Researcher: This site on chorismate mutase from Euryarchaeota mixes charged side chains with hydrophobic patches. How does a minibinder cover the patches without stranding the charges?

Target: MDRLSRQKLIIRGQRSLIKEEDTPSIDDVREEIKKIDDAIIQLIVERVNLAEKVLKAKKKANLEINDERQSKIVLERVTELANNYNLDEDTIREIFIKLIEMNIQKQYDLLNKIK

Starting binder: MEATVDELIDSYSLEDFASLARSYSGSFLDAAFRASDILEGKSEEVLRRYEEAKRRINRFIERKVESGSFSSSSEAQSVLRVLYRALAEELERE

A model of the two together, with the target as the first chain:
């Protein structure tokens, strides 16, 4: 058995043990998820906070708050992006329906504050 | 559902809307898309009636927001879901 073949056998044995020891802990993975969740929430906050700018632009253009044609365009865009990133299109559509509805509700709430 | 948009606006309480909304799945946007999809191939009179109904729905929500009648955004979304569902069903009967 040559030197390279011995290295392969040693690595194979160590790989079995090292694989279990090198696996990140569930606590480490959960901490990574928490950081991603925070980033997602901050982006949702930014998106909702655009409701005032959207409402003002809609008033200037004489558009209704619930613009279902524009909502369809947004949903088509995000489902195409979901496909491009190998995400489930129906799941992403459902998420963005909720985000659009949050924005529409914020616009209704702002009607008394924007005069 | 048998009630029209006008009957719901004129006669139904927020508790009635919540009860109706529990029998429906989906969002109000899904209901609104159903209504707008029914319009394909319909006359200009049907399109005009659809746009008038949307304005009535919008005005109703605005009045409820102004009066502080909604306890949550979820309640407002439930009302919207019921109203757009009723609109879609009215258009299907036409």
């Amino acid at each position: 058995m040559d030197r390279l073949s011995r290295q392969k056998l040693i690595i194979r044995g160590q790989r079995s043990l090292i694989k279990e020891e090198d696996t990140p802990s569930i606590d480490d993975v959960r901490e990574e998820i928490k950081k991603i969740d925070d980033a997602i929430i901050q982006l949702i906050v930014e998106r909702v906070n655009l409701a005032e700018k959207v409402l003002k632009a809609k008033k200037k253009a004489n558009l209704e708050i619930n613009d279902e044609r524009q909502s369809k365009i947004v949903l088509e865009r995000v489902t195409e992006l979901a496909n491009n990133y190998n995400l489930d299109e129906d799941t992403i559509r459902e998420i963005f329906i909720k985000l659009i509805e949050m924005n529409i509700q914020k616009q209704y709430d702002l009607l008394n504050k924007i005069k | 559902m048998e009630a029209t948009v006008d009957e719901l606006i004129d006669s139904y309480s927020l508790e009635d809307f919540a009860s109706l909304a529990r029998s429906y799945s989906g969002s109000f946007l899904d209901a609104a898309f159903r209504a707008s999809d029914i319009l394909e191939g319909k006359s200009e009179e049907v399109l005009r009636r659809y746009e008038e109904a949307k304005r009535r729905i919008n005005r109703f929500i605005e009045r409820k927001v102004e009066s502080g009648s909604f306890s949550s955004s979820s309640e407002a979304q439930s009302v919207l879901r019921v109203l757009y569902r009723a609109l879609a069903e009215e258009l299907e009967r036409e």

Modeller: The starting binder has no reliable pose there. All structures and outcomes here are computed predictions, not measurements.

Researcher: Would mutating the binder with Leu29Ile and Lys54Asp tighten or loosen the grip?

Modeller: Loosen it, the model predicts. This candidate also lacks a reliable pose, so contacts offer no explanation.

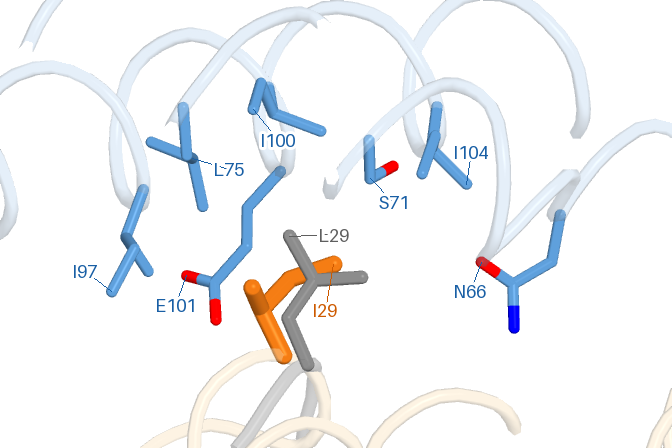
Leu29Ile near target Ile97, Ile100 and Glu101, with the old side chain gray, the new orange and target residues blue. Throughout, dashed lines are the polar contacts of just the one model drawn; a bond that most other predictions lack is treated as absent in the text.

Researcher: Will Ser73Gly, in helix 5 of that unplaced binder, strengthen engagement?

Modeller: Yes, in the prediction, and it becomes the current lead. A pose emerges, with Gly73's backbone hydrogen-bonding to target Asp109. Losing the side chain may allow a closer approach.

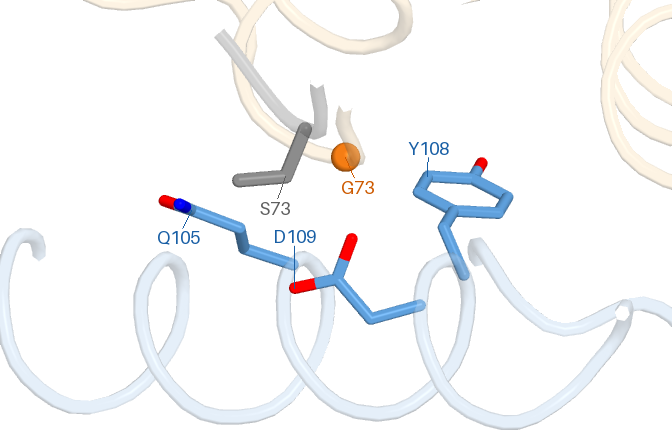
Ser73Gly near target Gln105, Tyr108 and Asp109, with the old binder overlaid on the new pose.

Researcher: Phe33Asn, Asn58Leu, Glu62Val and Ser67Glu: gain, loss or neutral? On the target, Phe33 lies against Glu68, Ser71, Lys72 and Leu75, Asn58 hydrogen-bonds to Glu64 and Asn66, Glu62 to Ile65's backbone, and Ser67 grazes Lys115.

Modeller: A large predicted loss, with no dependable pose. Removing aromatic packing and hydrogen bonds together probably costs too much.

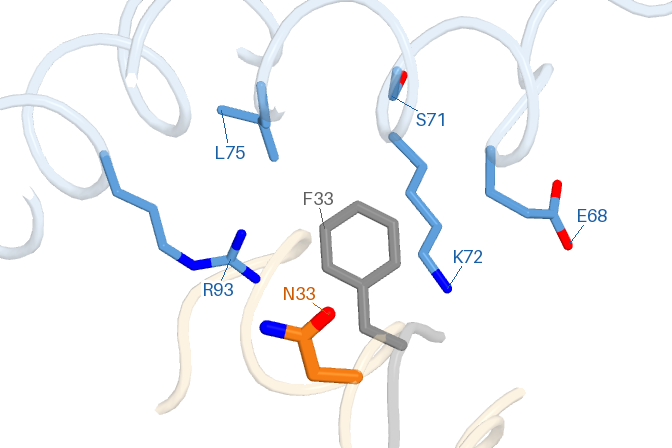
Phe33Asn overlaid on the earlier pose, near target Glu68, Lys72 and Leu75.

Researcher: Would I regret ordering Glu51Asp? Glu51, in helix 4, pairs with target Arg69.

Modeller: Not really; predicted binding is about unchanged, and the lead stays. The shorter aspartate loses the salt bridge, which apparently matters little.

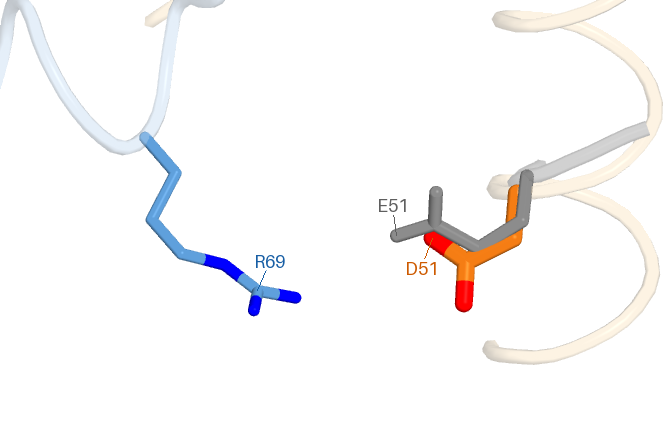
Glu51Asp beside target Arg69.

Researcher: Would Glu2Ser, in a loop clear of the target, tighten or loosen things?

Modeller: Likely neither, by the prediction. Serine makes no lasting contact either, and we keep the lead.

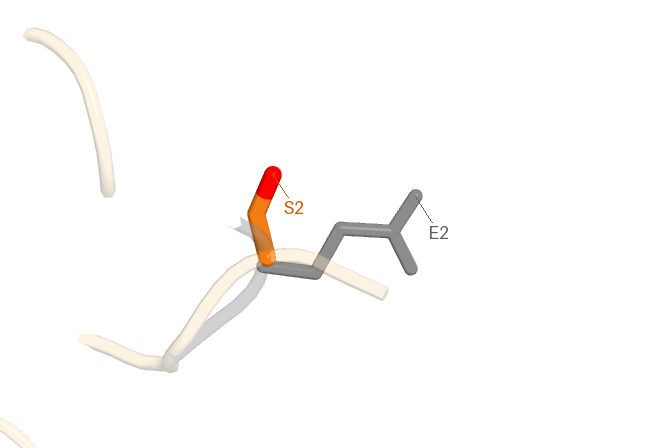
Glu2Ser, with no target residue nearby.

Researcher: Will Ser74Arg and Gln77Asn strengthen engagement? In helix 5, Ser74 brushes target Gln105, while Gln77 bonds to target Glu101's backbone and rests on Gln105 and Tyr108.

Modeller: Yes, predicted binding improves, and both are carried forward. Arg74 still only brushes Gln105, and Asn77 keeps its predecessor's contacts except Tyr108. The shorter amide may fit better, but the contacts don't establish why.

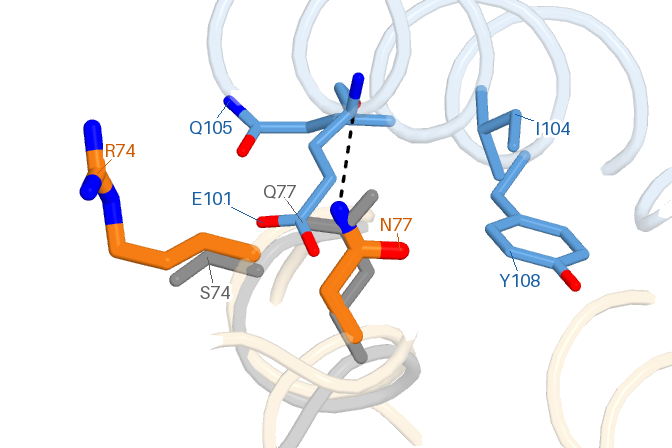
Gln77Asn and Ser74Arg near target Glu101, Gln105 and Tyr108.

Researcher: How would you label Asp30Lys with Lys54Arg? Asp30, in helix 3, forms a salt bridge with target Arg93, and Lys54, in helix 4, with target Glu68.

Modeller: A predicted gain, and our new lead. Lys30 pairs with target Glu94 and lies along Ile97, while Arg54 reaches target Glu64 and rests on Glu68. Long cationic side chains plausibly supply both packing and charge pairing, though their contributions can't be separated.

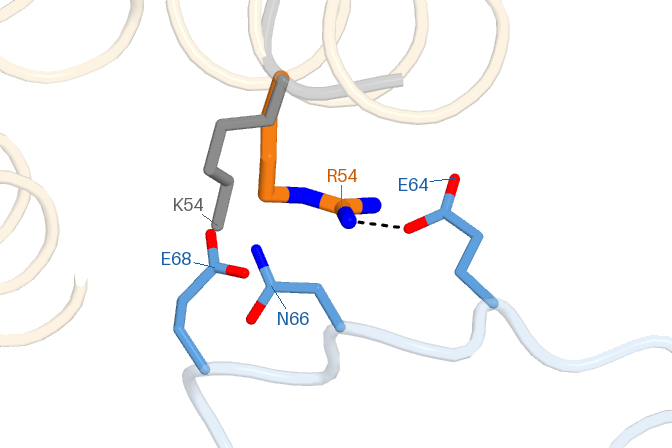
Lys54Arg near target Glu64, Asn66 and Glu68.

Researcher: Would I regret Ser11Gly and Leu14Ile, in helices 1 and 2, away from the interface?

Modeller: Not really; expected binding is similar. Neither replacement reaches the target, and neither is kept.

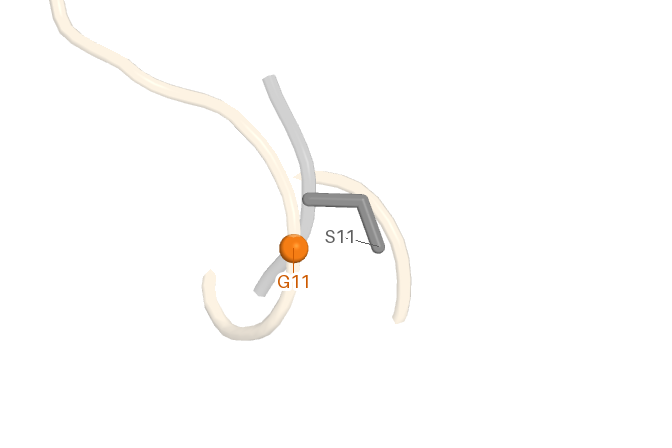
Ser11Gly, with no target residue in range.

Researcher: Would Asp37Glu, Glu62Met, Val65Arg and Arg74Gly tighten or loosen the grip? On the target, Asp37 pairs with Lys72, Glu62 bonds to Ile65's backbone, Val65 nestles against Tyr108, Leu111 and Asn112, and Arg74 skims Gln105.

Modeller: Loosen it greatly, in the model, which finds no trustworthy pose. Arginine may be too large and charged for valine's spot, and methionine cannot replicate glutamate's hydrogen bonding, but neither is isolated.

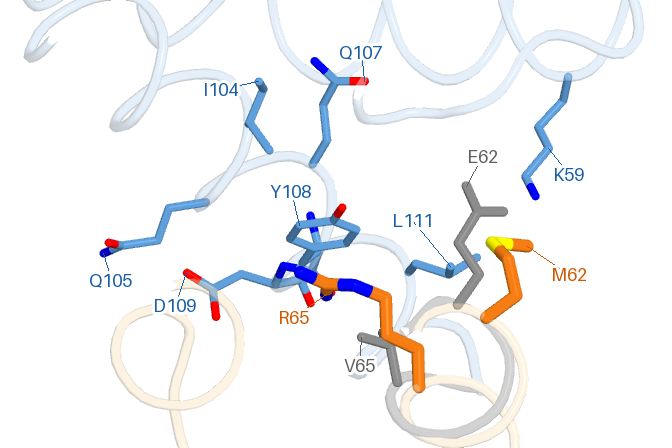
Val65Arg and Glu62Met overlaid on the earlier pose, near target Tyr108 and Leu111.

Researcher: Will Leu39Ala and Glu51Lys strengthen engagement? In the current lead, neither position holds a steady target contact.

Modeller: Yes, the prediction improves, and both are adopted. They still make no lasting contact, so the effect looks indirect. Asn58 adds packing and a backbone bond with target Asn66, Lys30 settles onto target Glu94, and Arg54 loses its bridge to target Glu64.

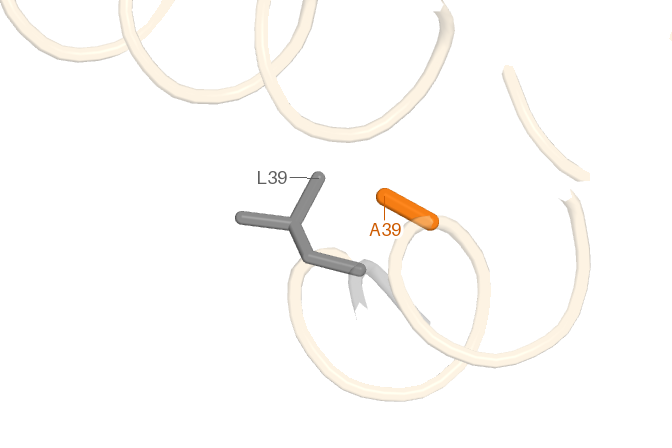
Leu39Ala, with no target residue close by.

Researcher: Gain, loss or neutral for Glu62His, Glu66Thr, Asn77Phe and Leu80Lys? Glu62 and Asn77 bond to the target backbone at Ile65 and Glu101, Glu66 contacts target Leu111 and Lys115, and Leu80 leans on target Tyr108.

Modeller: A large computed loss. Phe77 packs broadly and Lys80 pairs with target Glu68, but both bonds to the target backbone vanish, Thr66 disengages, and binder Phe28 leaves target Glu101 and Ile104. The new contacts seemingly cannot replace those anchors.

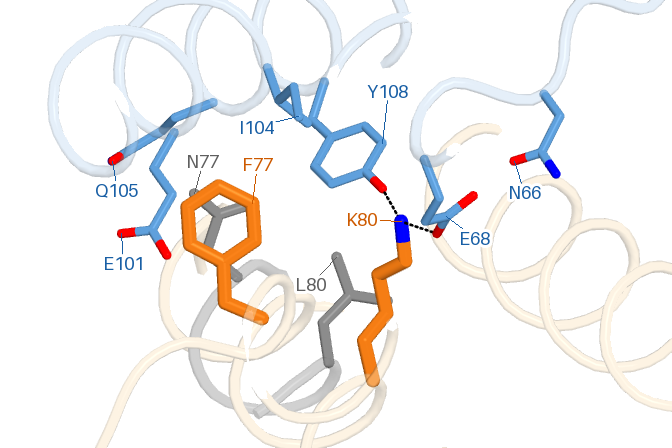
Asn77Phe and Leu80Lys near target Glu68, Glu101 and Tyr108.

Researcher: Would I regret Phe17Leu, Ile61Val, Glu66Leu and Tyr84Phe? Phe17 is off the interface. On the target, Ile61 touches Tyr108, Glu66 touches Leu111 and Lys115, and Tyr84 grazes Asn66.

Modeller: No, predicted binding improves, and all four enter the lead. Leu17, Val61 and Phe84 behave much like their predecessors. Leu66 gives up target Lys115 but keeps Leu111, a hydrophobic match that may help, though credit stays with the group.

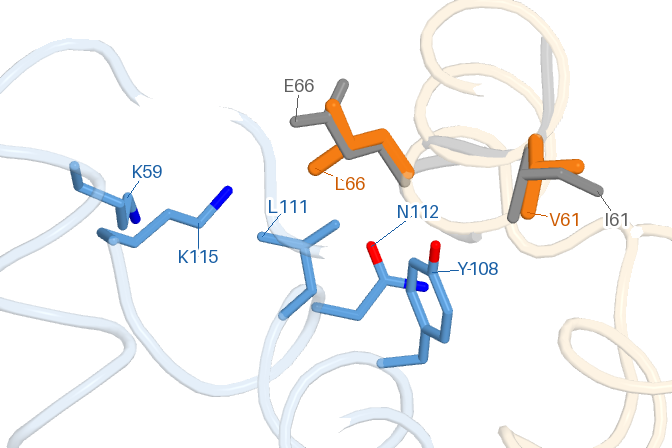
Glu66Leu and Ile61Val near target Tyr108, Leu111 and Lys115.

Researcher: Would Phe28Leu and Gly73Ala tighten or loosen the hold? Phe28, in helix 3, covers target Glu101 and Ile104 and bonds to Glu101 through its backbone. Gly73 bonds to target Asp109.

Modeller: Loosen it sharply, the model suggests. Leu28 keeps the bond but no longer packs against Glu101, and Ala73 trades Asp109 for target Gln105. Even a methyl may crowd position 73, consistent with serine there, although either mutation could be responsible.

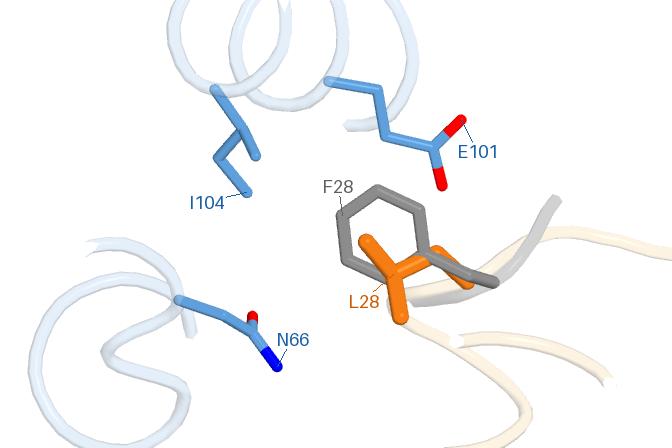
Phe28Leu near target Asn66, Glu101 and Ile104.

Researcher: Will Phe28Trp alone, at that same patch, engage more strongly?

Modeller: No, far less strongly in the prediction. Tryptophan retains phenylalanine's contacts and adds target Asn66, so the contacts don't explain it. Perhaps the larger ring fits awkwardly.

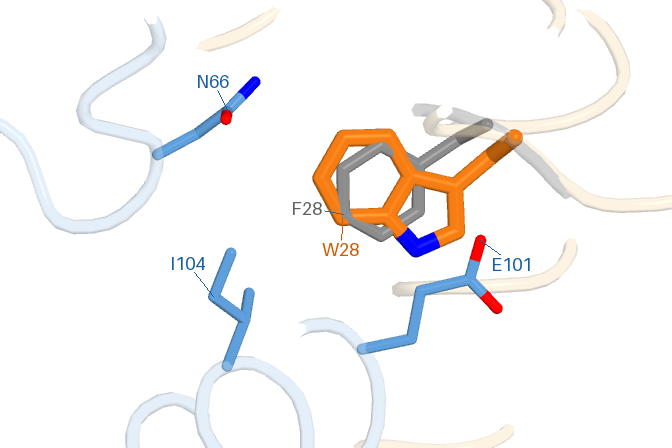
Phe28Trp near target Asn66, Glu101 and Ile104.

Researcher: What label fits Ala18Leu and Arg56Lys, in helices 2 and 4, neither engaging the target?

Modeller: Neutral, as modelled. Both stay out of steady contact, and the lead stands.

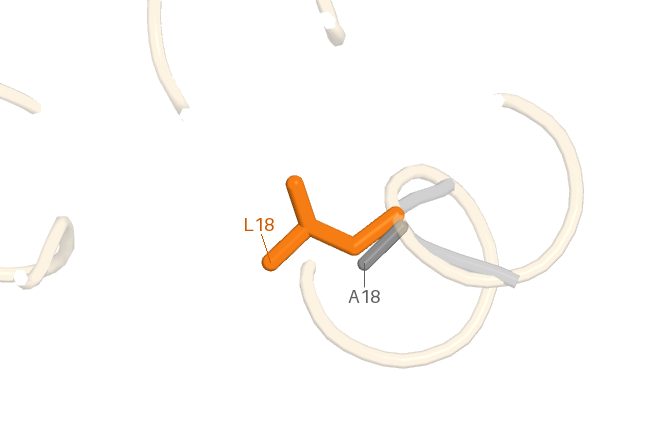
Ala18Leu, with no neighbouring target residue.

Researcher: Would I regret Lys30Phe, Asn58Tyr, Glu62Trp and Asn77Ser? On the target, Lys30 pairs with Glu94, Asn58 bonds to Glu64 and Asn66, and Glu62 and Asn77 to the backbones of Ile65 and Glu101.

Modeller: Probably; predicted binding gets much worse. Phe30 packs without a salt bridge, Tyr58 bonds to target Glu68 instead, and Trp62 makes only glancing contact. Ser77 bonds to target Glu101 and Gln105, but binder Leu29 loses hold of Glu101. The rings likely disrupt a specific polar network.

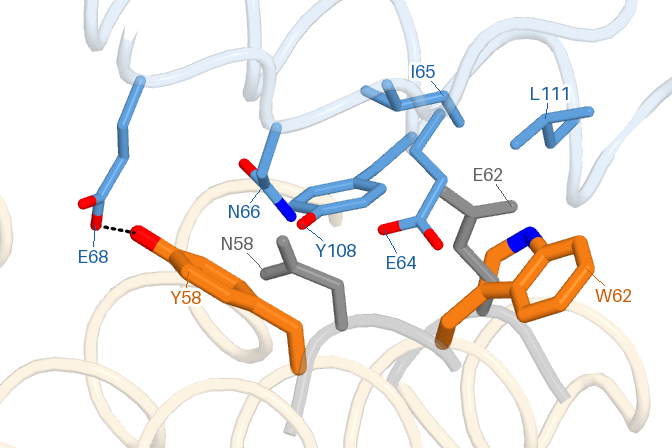
Asn58Tyr and Glu62Trp near target Glu64, Ile65, Asn66 and Glu68.

Researcher: Would Phe33Ile and Asn77Tyr tighten or loosen the grip? Phe33 spans target Glu68, Lys72 and Leu75, and Asn77 bonds to target Glu101's backbone.

Modeller: Loosen it considerably, according to the model. Ile33 reaches only Lys72, and Tyr77 bonds to Glu101 but no longer to its backbone. Reduced coverage and altered bonding geometry could both contribute.

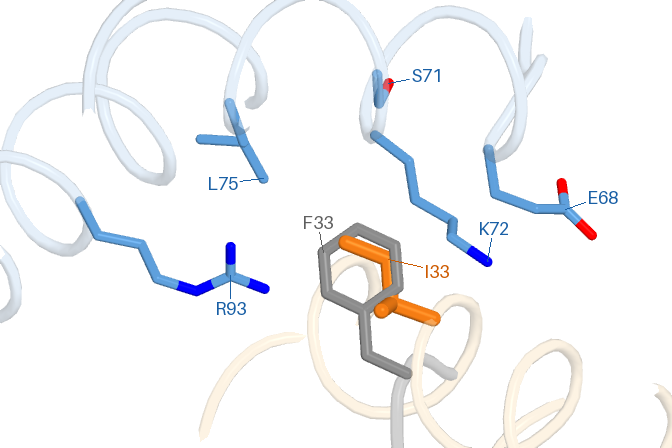
Phe33Ile near target Glu68, Lys72 and Leu75.

Researcher: Which design comes out best?

Modeller: The lead that gained Phe17Leu, Ile61Val, Glu66Leu and Tyr84Phe, on top of Ser73Gly, Ser74Arg, Gln77Asn, Asp30Lys, Lys54Arg, Leu39Ala and Glu51Lys. It has a confident interface and far better predicted binding than the start.

Final binder: MEATVDELIDSYSLEDLASLARSYSGSFLKAAFRASDIAEGKSEEVLRRYKEARRRINRFVERKVLSGSFSSGREANSVLRVLFRALAEELERE

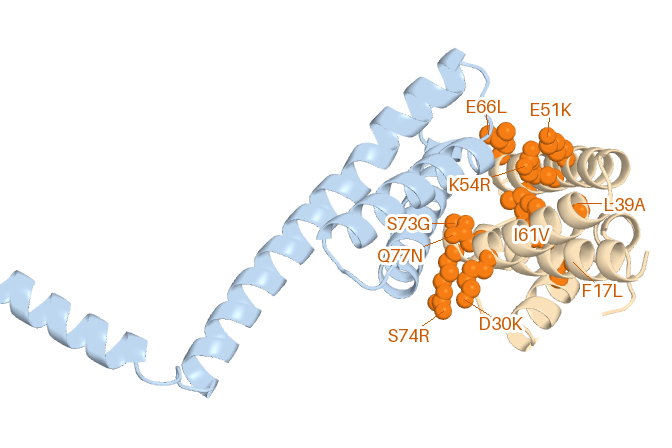
The final complex, with the target pale blue, the binder pale orange and side chains changed from the start as orange spheres.

Researcher: So what does this target want?

Modeller: The predictions favor binder helices 3 to 5 carrying the interface. Phe28 and Leu29 cover the target around Glu101, Ile97 and Ile104, and Phe33 reaches target Leu75. Aliphatic Val61, Val65, Leu66 and Leu80 cover target Tyr108 and Leu111. Lys30 and Arg54 offer long cationic side chains to target Glu94 and Glu68. Asn58, Glu62 and Asn77 hydrogen-bond to the target backbone, and glycine at 73 appears to allow a close approach to target Asp109.

They disfavor tryptophan at 28 and, less certainly because those mutations came in groups, smaller residues at 28 or 33, a side chain at 73, charges at 65 or 80, and hydrophobic or aromatic replacements at 58, 62 and 77.